# Minibinder swaps against Chryseobacterium carboxymuconolactone decarboxylase

The target is carboxymuconolactone decarboxylase from Chryseobacterium.

Target sequence: MSQRINAFAMGNKSVNALHTMGYHVENSSIDNSFLELLYFRVSQMNGCAFCLDMHSKQLRAKGETEQRIFLISAWRECSFYTAKEKAGLLWAEQLTALNGKEIAEEIYQEVSSQFSETEMVDLTMAIIAINSYNRVNIAFGAEVGSYQVPEKN

Starting binder: MKLTDEKFLGLGEVDTDDEEDVNLFKYIAKHFLIAVGVSVDPSDYDSEEEIQELFDLVIEKLKEANK

All structures and binding changes here are computed predictions, and none has been measured.

## Step 1: H31F

H31F leaves predicted binding about unchanged, so the starting design remains the incumbent (the best so far). Either ring packs against target H19, which suggests histidine's polar nitrogens are dispensable. Elsewhere, binder N66 loses its hold on target A9 and M10.

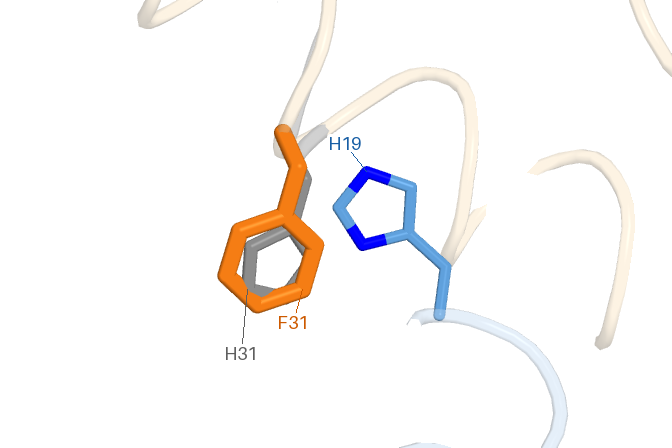
H31F beside target H19, with the old side chain gray, the new one orange and target residues blue. These views use one predicted model apiece and draw its polar contacts as dashes; only those that persist from model to model count as bonds in the text.

## Step 2: Y27L

The Y27L variant is predicted to engage the target less strongly than the incumbent. Y27, on the binder's first helix, lies against target H19, G22, Y23 and E26 and hydrogen-bonds to E26 and the G22 backbone. The variant has no reliable pose, plausibly because leucine offers neither a broad ring nor a hydroxyl.

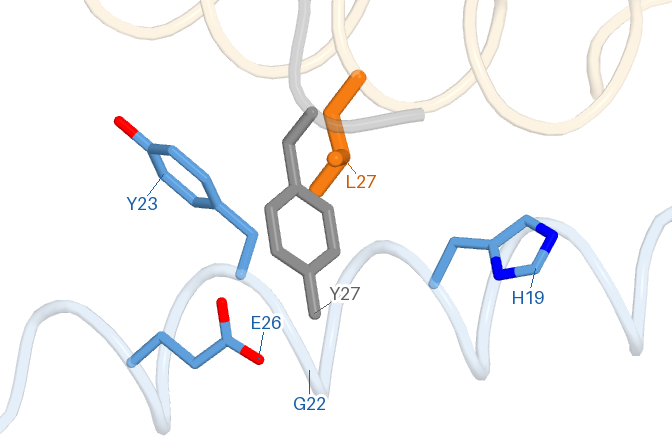
Y27L with target H19, G22, Y23 and E26.

## Step 3: E6Q, G10W, I28N, D44E

Together, E6Q, G10W, I28N and D44E are expected to lower affinity. In the incumbent, E6 has no lasting contact, G10 grazes target K13 and N16, I28 packs against target H19, and D44 meets target N153. The variant cannot be placed confidently. A bulky tryptophan or a polar residue at 28 could be responsible, but neither is isolated.

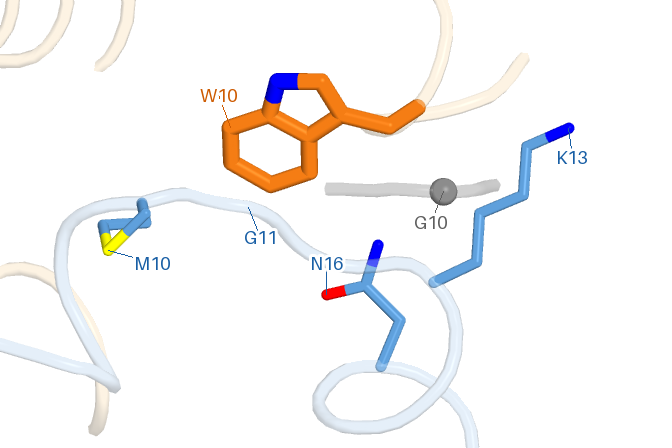
G10W with target M10, G11, K13 and N16.

## Step 4: E20D, Y27M, I28K, D41H

Benchmarked against the incumbent, the variant with E20D, Y27M, I28K and D41H ranks lower for predicted binding. No dependable pose emerges. The swaps alter E20's hydrogen-bonding side chain at target Y23, D41 beside target P150, and both Y27 and I28 over target H19. Losing the tyrosine is a likely contributor, given step 2.

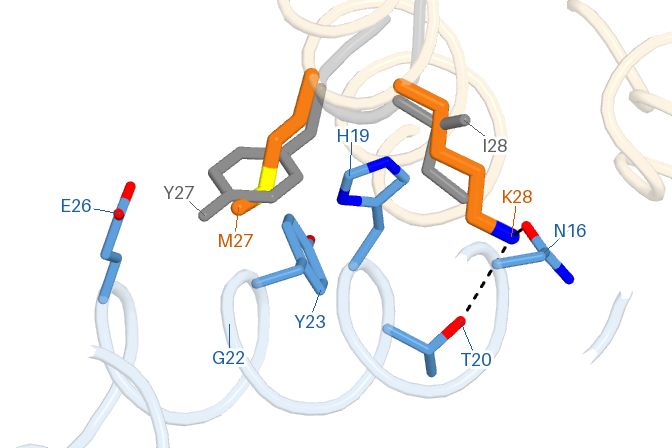
Y27M and I28K with target N16, H19, T20, G22, Y23 and E26.

## Step 5: E6L, L9Y

E6L with L9Y leaves modelled binding much the same, and neither is kept. Binder loop position 6 still makes no steady contact. Y9 retains the backbone hydrogen bond to target N16 but packs against target G11 instead. Binder S39 gains a hydrogen bond to the target Q148 backbone, while binder N66 loses its contacts.

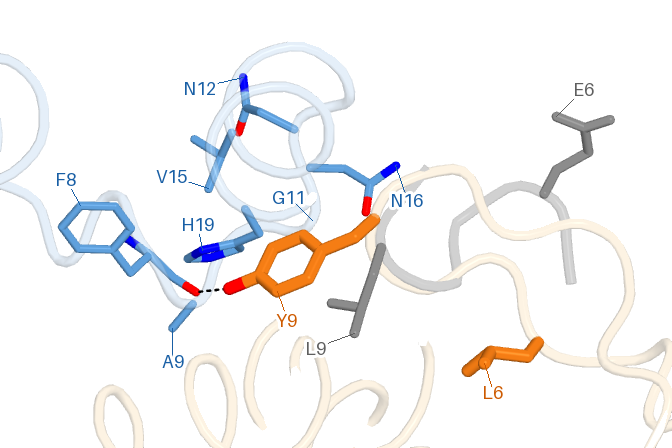
L9Y and E6L with target F8, A9, G11, N12, V15, N16 and H19.

## Step 6: V36L, D44K

The variant with V36L and D44K is predicted to engage the target about as strongly as the incumbent, which stays. L36 covers target A9 as valine does. K44 still meets target N153 and adds a hydrogen bond to the target E151 backbone. Binder S39 also bonds to target Q148, but lost contacts at binder D41 and N66 may offset these gains.

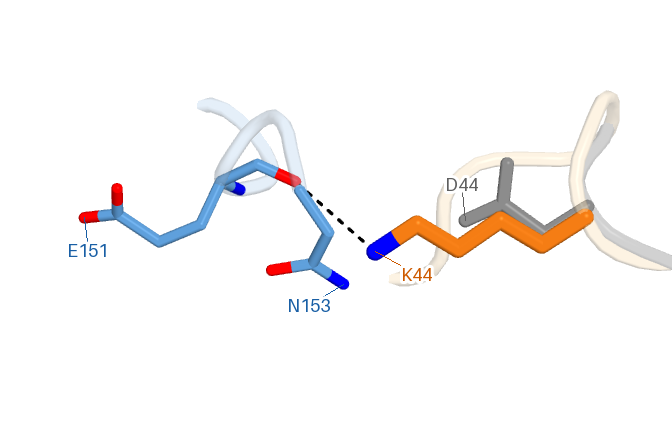
D44K with target E151 and N153.

## Step 7: G10Y, N23D, Y27W, A35L

G10Y, N23D, Y27W and A35L are expected to lower affinity sharply. The pose becomes uncertain, so any explanation is tentative. Binder A35 sits against target F8 and A9, where leucine may not fit. Tryptophan lacks Y27's hydroxyl, D23 brings charge to a contact with target Y23, and Y10 adds bulk near target K13 and N16.

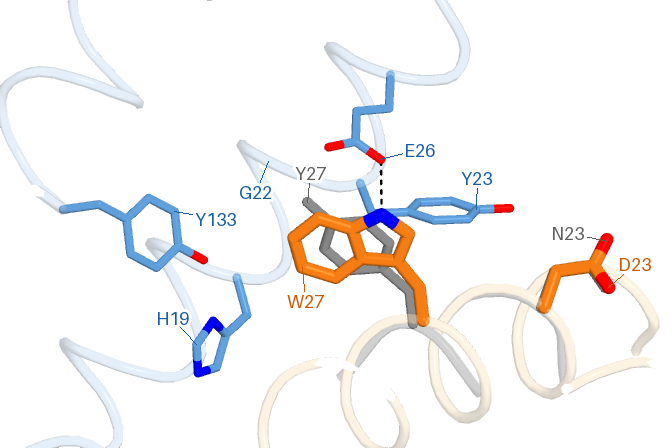
Y27W and N23D with target H19, G22, Y23, E26 and Y133.

## Step 8: I34Y, A65Y

Against the incumbent, the variant with I34Y and A65Y ranks higher for predicted binding, and both swaps carry forward. On the binder's second helix, A65 reaches only target A9, whereas Y65 also covers target M10, a good partner for an aromatic ring. Y34 only brushes target F50 and Y147, where I34 packs against Y147, and binder D41 and N66 lose contacts. Y65 seems the likelier source of the gain, though it is not tested alone.

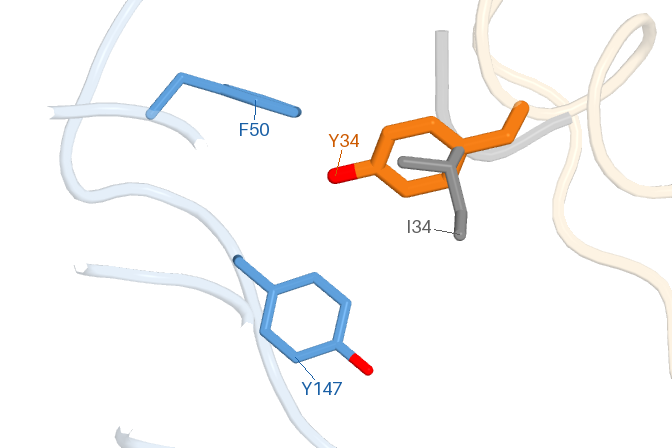
I34Y with target F50 and Y147.

## Step 9: H31K

H31K strengthens predicted binding and joins the incumbent. Both side chains pack against target H19, so the contacts do not explain the gain. Since phenylalanine merely matches histidine here, lysine's flexibility or charge may help.

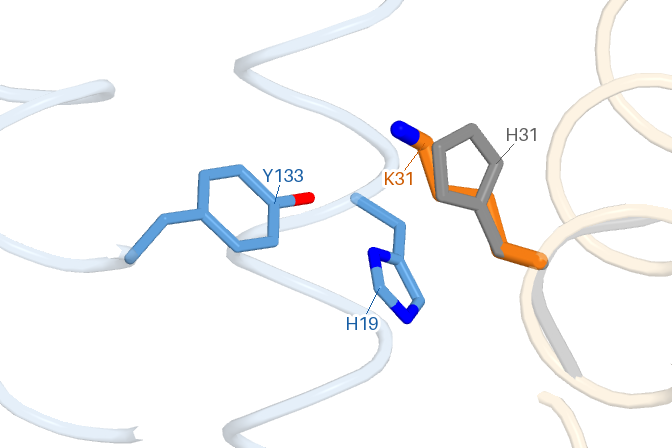
H31K with target H19 and Y133.

## Step 10: L9D, N23M, L24G, Y65M

The variant with L9D, N23M, L24G and Y65M is predicted to engage the target far less strongly than the incumbent. It has no trustworthy pose. Glycine removes L24's packing on target T20 and Y23 and may loosen the helix, while M65 gives up the ring against target N6, A9 and M10. D9 adds charge near target N16, and M23 alters another contact with target Y23. The blame cannot be divided.

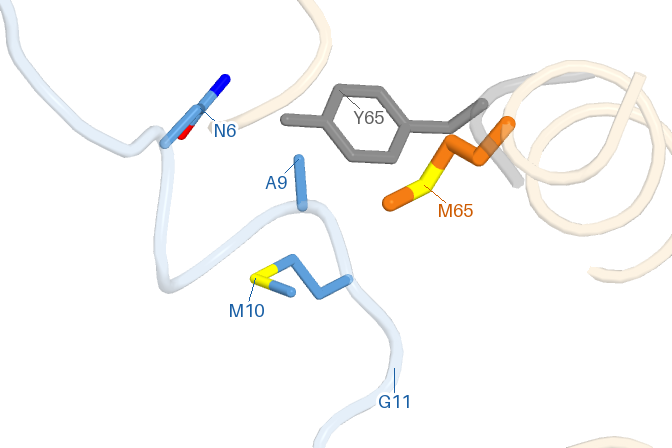
Y65M, laid onto the earlier design's pose, with target N6, A9, M10 and G11.

## Step 11: K7W, G10R, I28H, A35M

K7W, G10R, I28H and A35M are expected to reduce affinity greatly. Binder K7 and G10 only skim target K13 and N16, respectively, while I28 and A35 pack directly against target H19 and the F8/A9 patch. No convincing pose results. As in step 7, crowding at 35 is plausible but unproven.

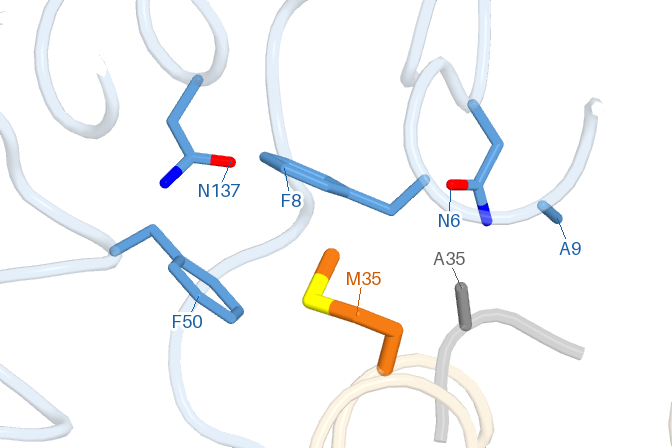
A35M with target N6, F8, A9, F50 and N137.

## Step 12: E6D

Compared with the incumbent, the E6D variant ranks about equally for predicted binding and is not adopted here. The shorter acid keeps the charge and goes from no steady contact to a faint one with target K13, apparently too little to matter.

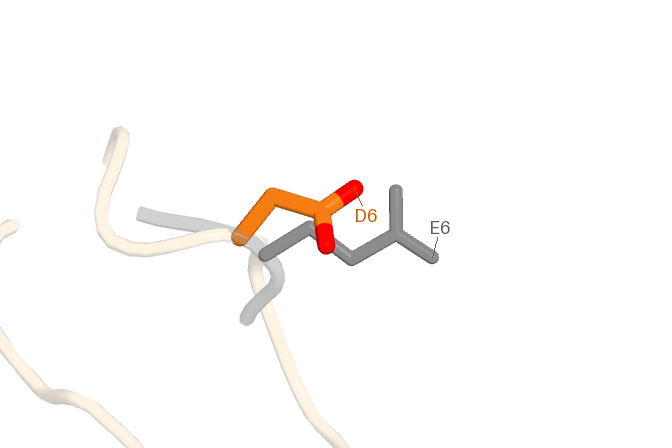
E6D, with no target residue close enough to be drawn.

## Step 13: K7Y

K7Y leaves computed binding essentially unchanged, so the incumbent stands. This loop position trades a glancing contact with target K13 for one with target G11. Binder Y34 settles against target F50, while binder L9 loses its backbone hydrogen bond to target N16, changes that may cancel.

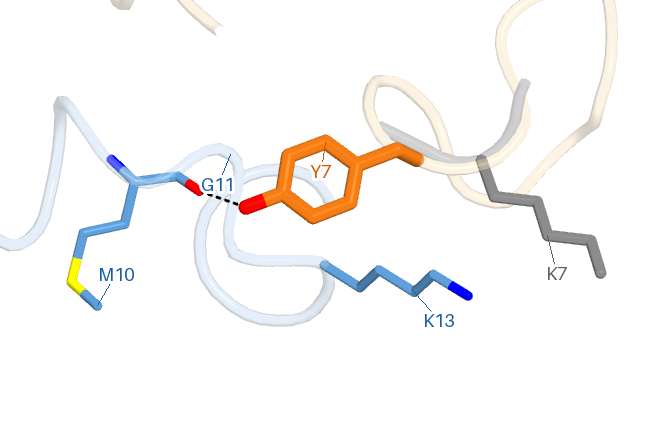
K7Y with target M10, G11 and K13.

## Step 14: T4V, L9F, L24I, L62Y

The variant with T4V, L9F, L24I and L62Y is predicted to engage the target more strongly and becomes the incumbent. F9 keeps the backbone hydrogen bond to target N16 and packs against it, as binder I28 now does too. Y62 rests on target M10 and G11, which leucine only grazes. I24 keeps target Y23 but loses T20, binder E20 releases target Y23, and V4 makes no steady contact. The added aromatic packing may outweigh the losses, though no swap is isolated.

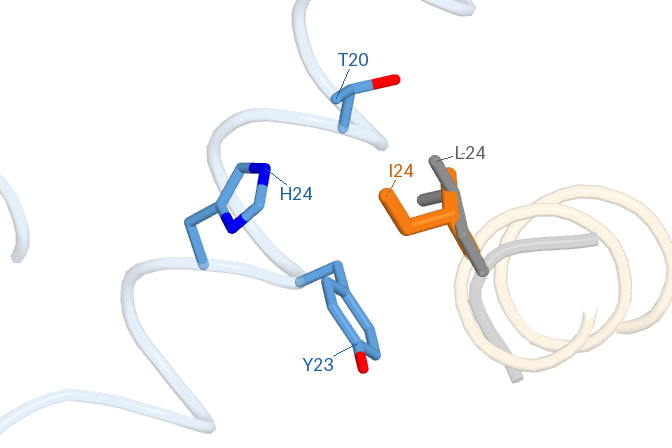
L24I with target T20, Y23 and H24.

## Step 15: E6D, I28V, S39G, F55Y

E6D, I28V, S39G and F55Y are expected to raise affinity, and all carry forward. D6 keeps the backbone hydrogen bond that E6 now makes to target K13, and V28 covers target N16 and H19 as isoleucine does. Binder positions 39 and 55 have no steady contact before or after. Binder F9 and A35 lose backbone hydrogen bonds to target N16 and N6, respectively. The contacts leave this gain unexplained.

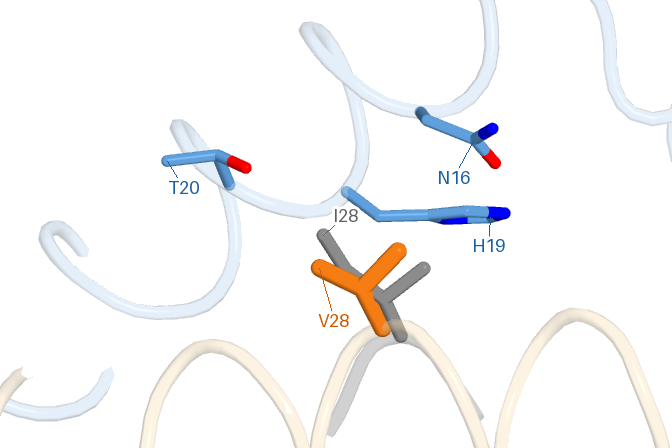
I28V with target N16, H19 and T20.

## Step 16: K7A, E20Q, N23Y, Y27F

Measured against the incumbent in the model, the variant with K7A, E20Q, N23Y and Y27F ranks far lower for predicted binding. F27 keeps the tyrosine's packing but cannot hydrogen-bond to target E26. The binder's new Y23 still meets target Y23, Q20 stays marginal, and A7 loses a faint contact with target K13. Binder F32 also lets go of target G11, and binder Y65 and N66 of target M10. The missing hydroxyl is a reasonable suspect, but shares this result with the other swaps.

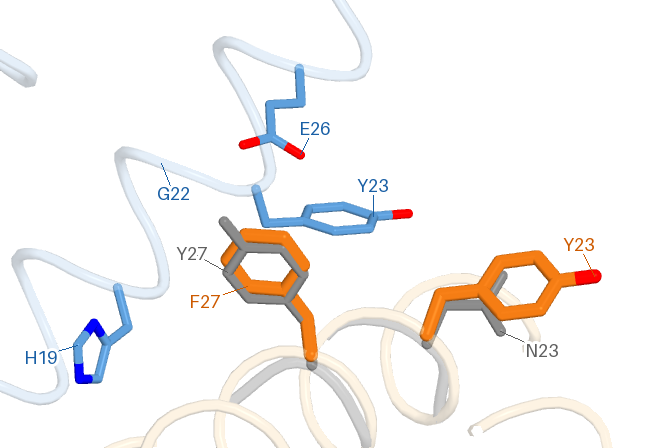
Y27F and N23Y with target H19, G22, Y23 and E26.

## Step 17: V40N, K63L

V40N with K63L leaves predicted binding about the same, and neither is kept. Loop position 40 and helix position 63 of the binder make no steady target contact in either version, which probably explains the tolerance.

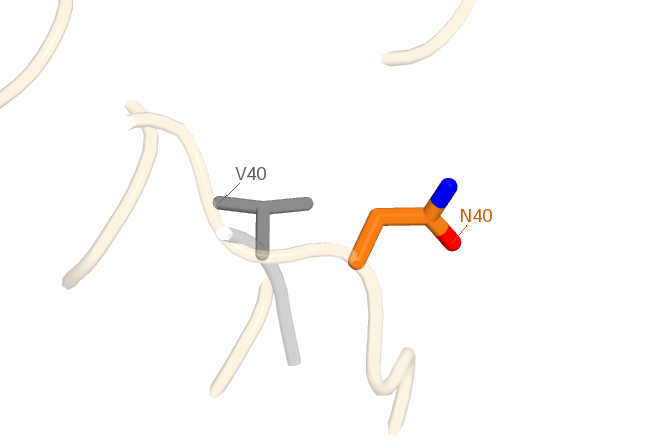
V40N, with no target residue near enough to be drawn.

## The resulting design

The best design comes from step 15 and has a confidently modelled interface, with predicted binding far above the start. It carries T4V, E6D, L9F, L24I, I28V, H31K, I34Y, S39G, F55Y, L62Y and A65Y.

Final binder: MKLVDDKFFGLGEVDTDDEEDVNIFKYVAKKFLYAVGVGVDPSDYDSEEEIQELYDLVIEKYKEYNK

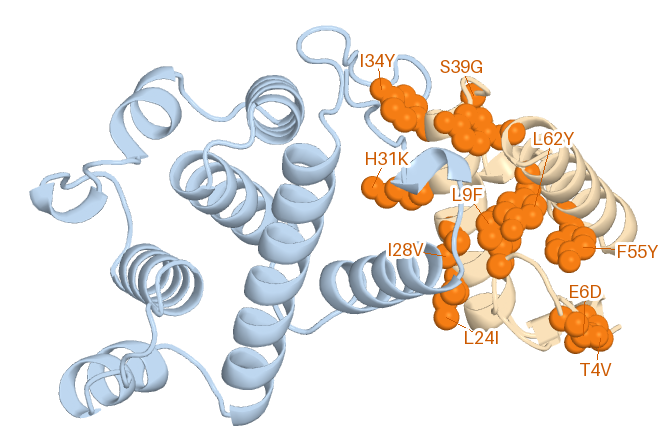
The final complex, with the target pale blue, the binder pale orange and side chains that differ from the start as orange spheres.

## What this target wants

The predictions favor a binder helix laid along the target's N16 to E26 stretch, with tyrosine at binder position 27. Its ring covers target H19, G22, Y23 and E26, and its hydroxyl can bond to E26. Around it, they favor a compact hydrophobic residue at 28 and lysine at 31 against target H19, N23 and an aliphatic residue at 24 against target Y23, and F9 against target N16.

On the target's F8 to G11 patch, the favored binder residues are aromatic F32 and Y65, small A35 and aliphatic V36, with N66 bonding to the target M10 backbone. Several residues arrive in groups, so their separate contributions remain uncertain.

The predictions argue most clearly against replacing binder Y27, since every variant that does so fares worse. On evidence from combined swaps only, they also disfavor bulk at binder positions 10 and 35, polar or charged residues at 28, aspartate at 9 and glycine at 24. The swaps that add contacts with the target's C-terminal tail bring no predicted net gain.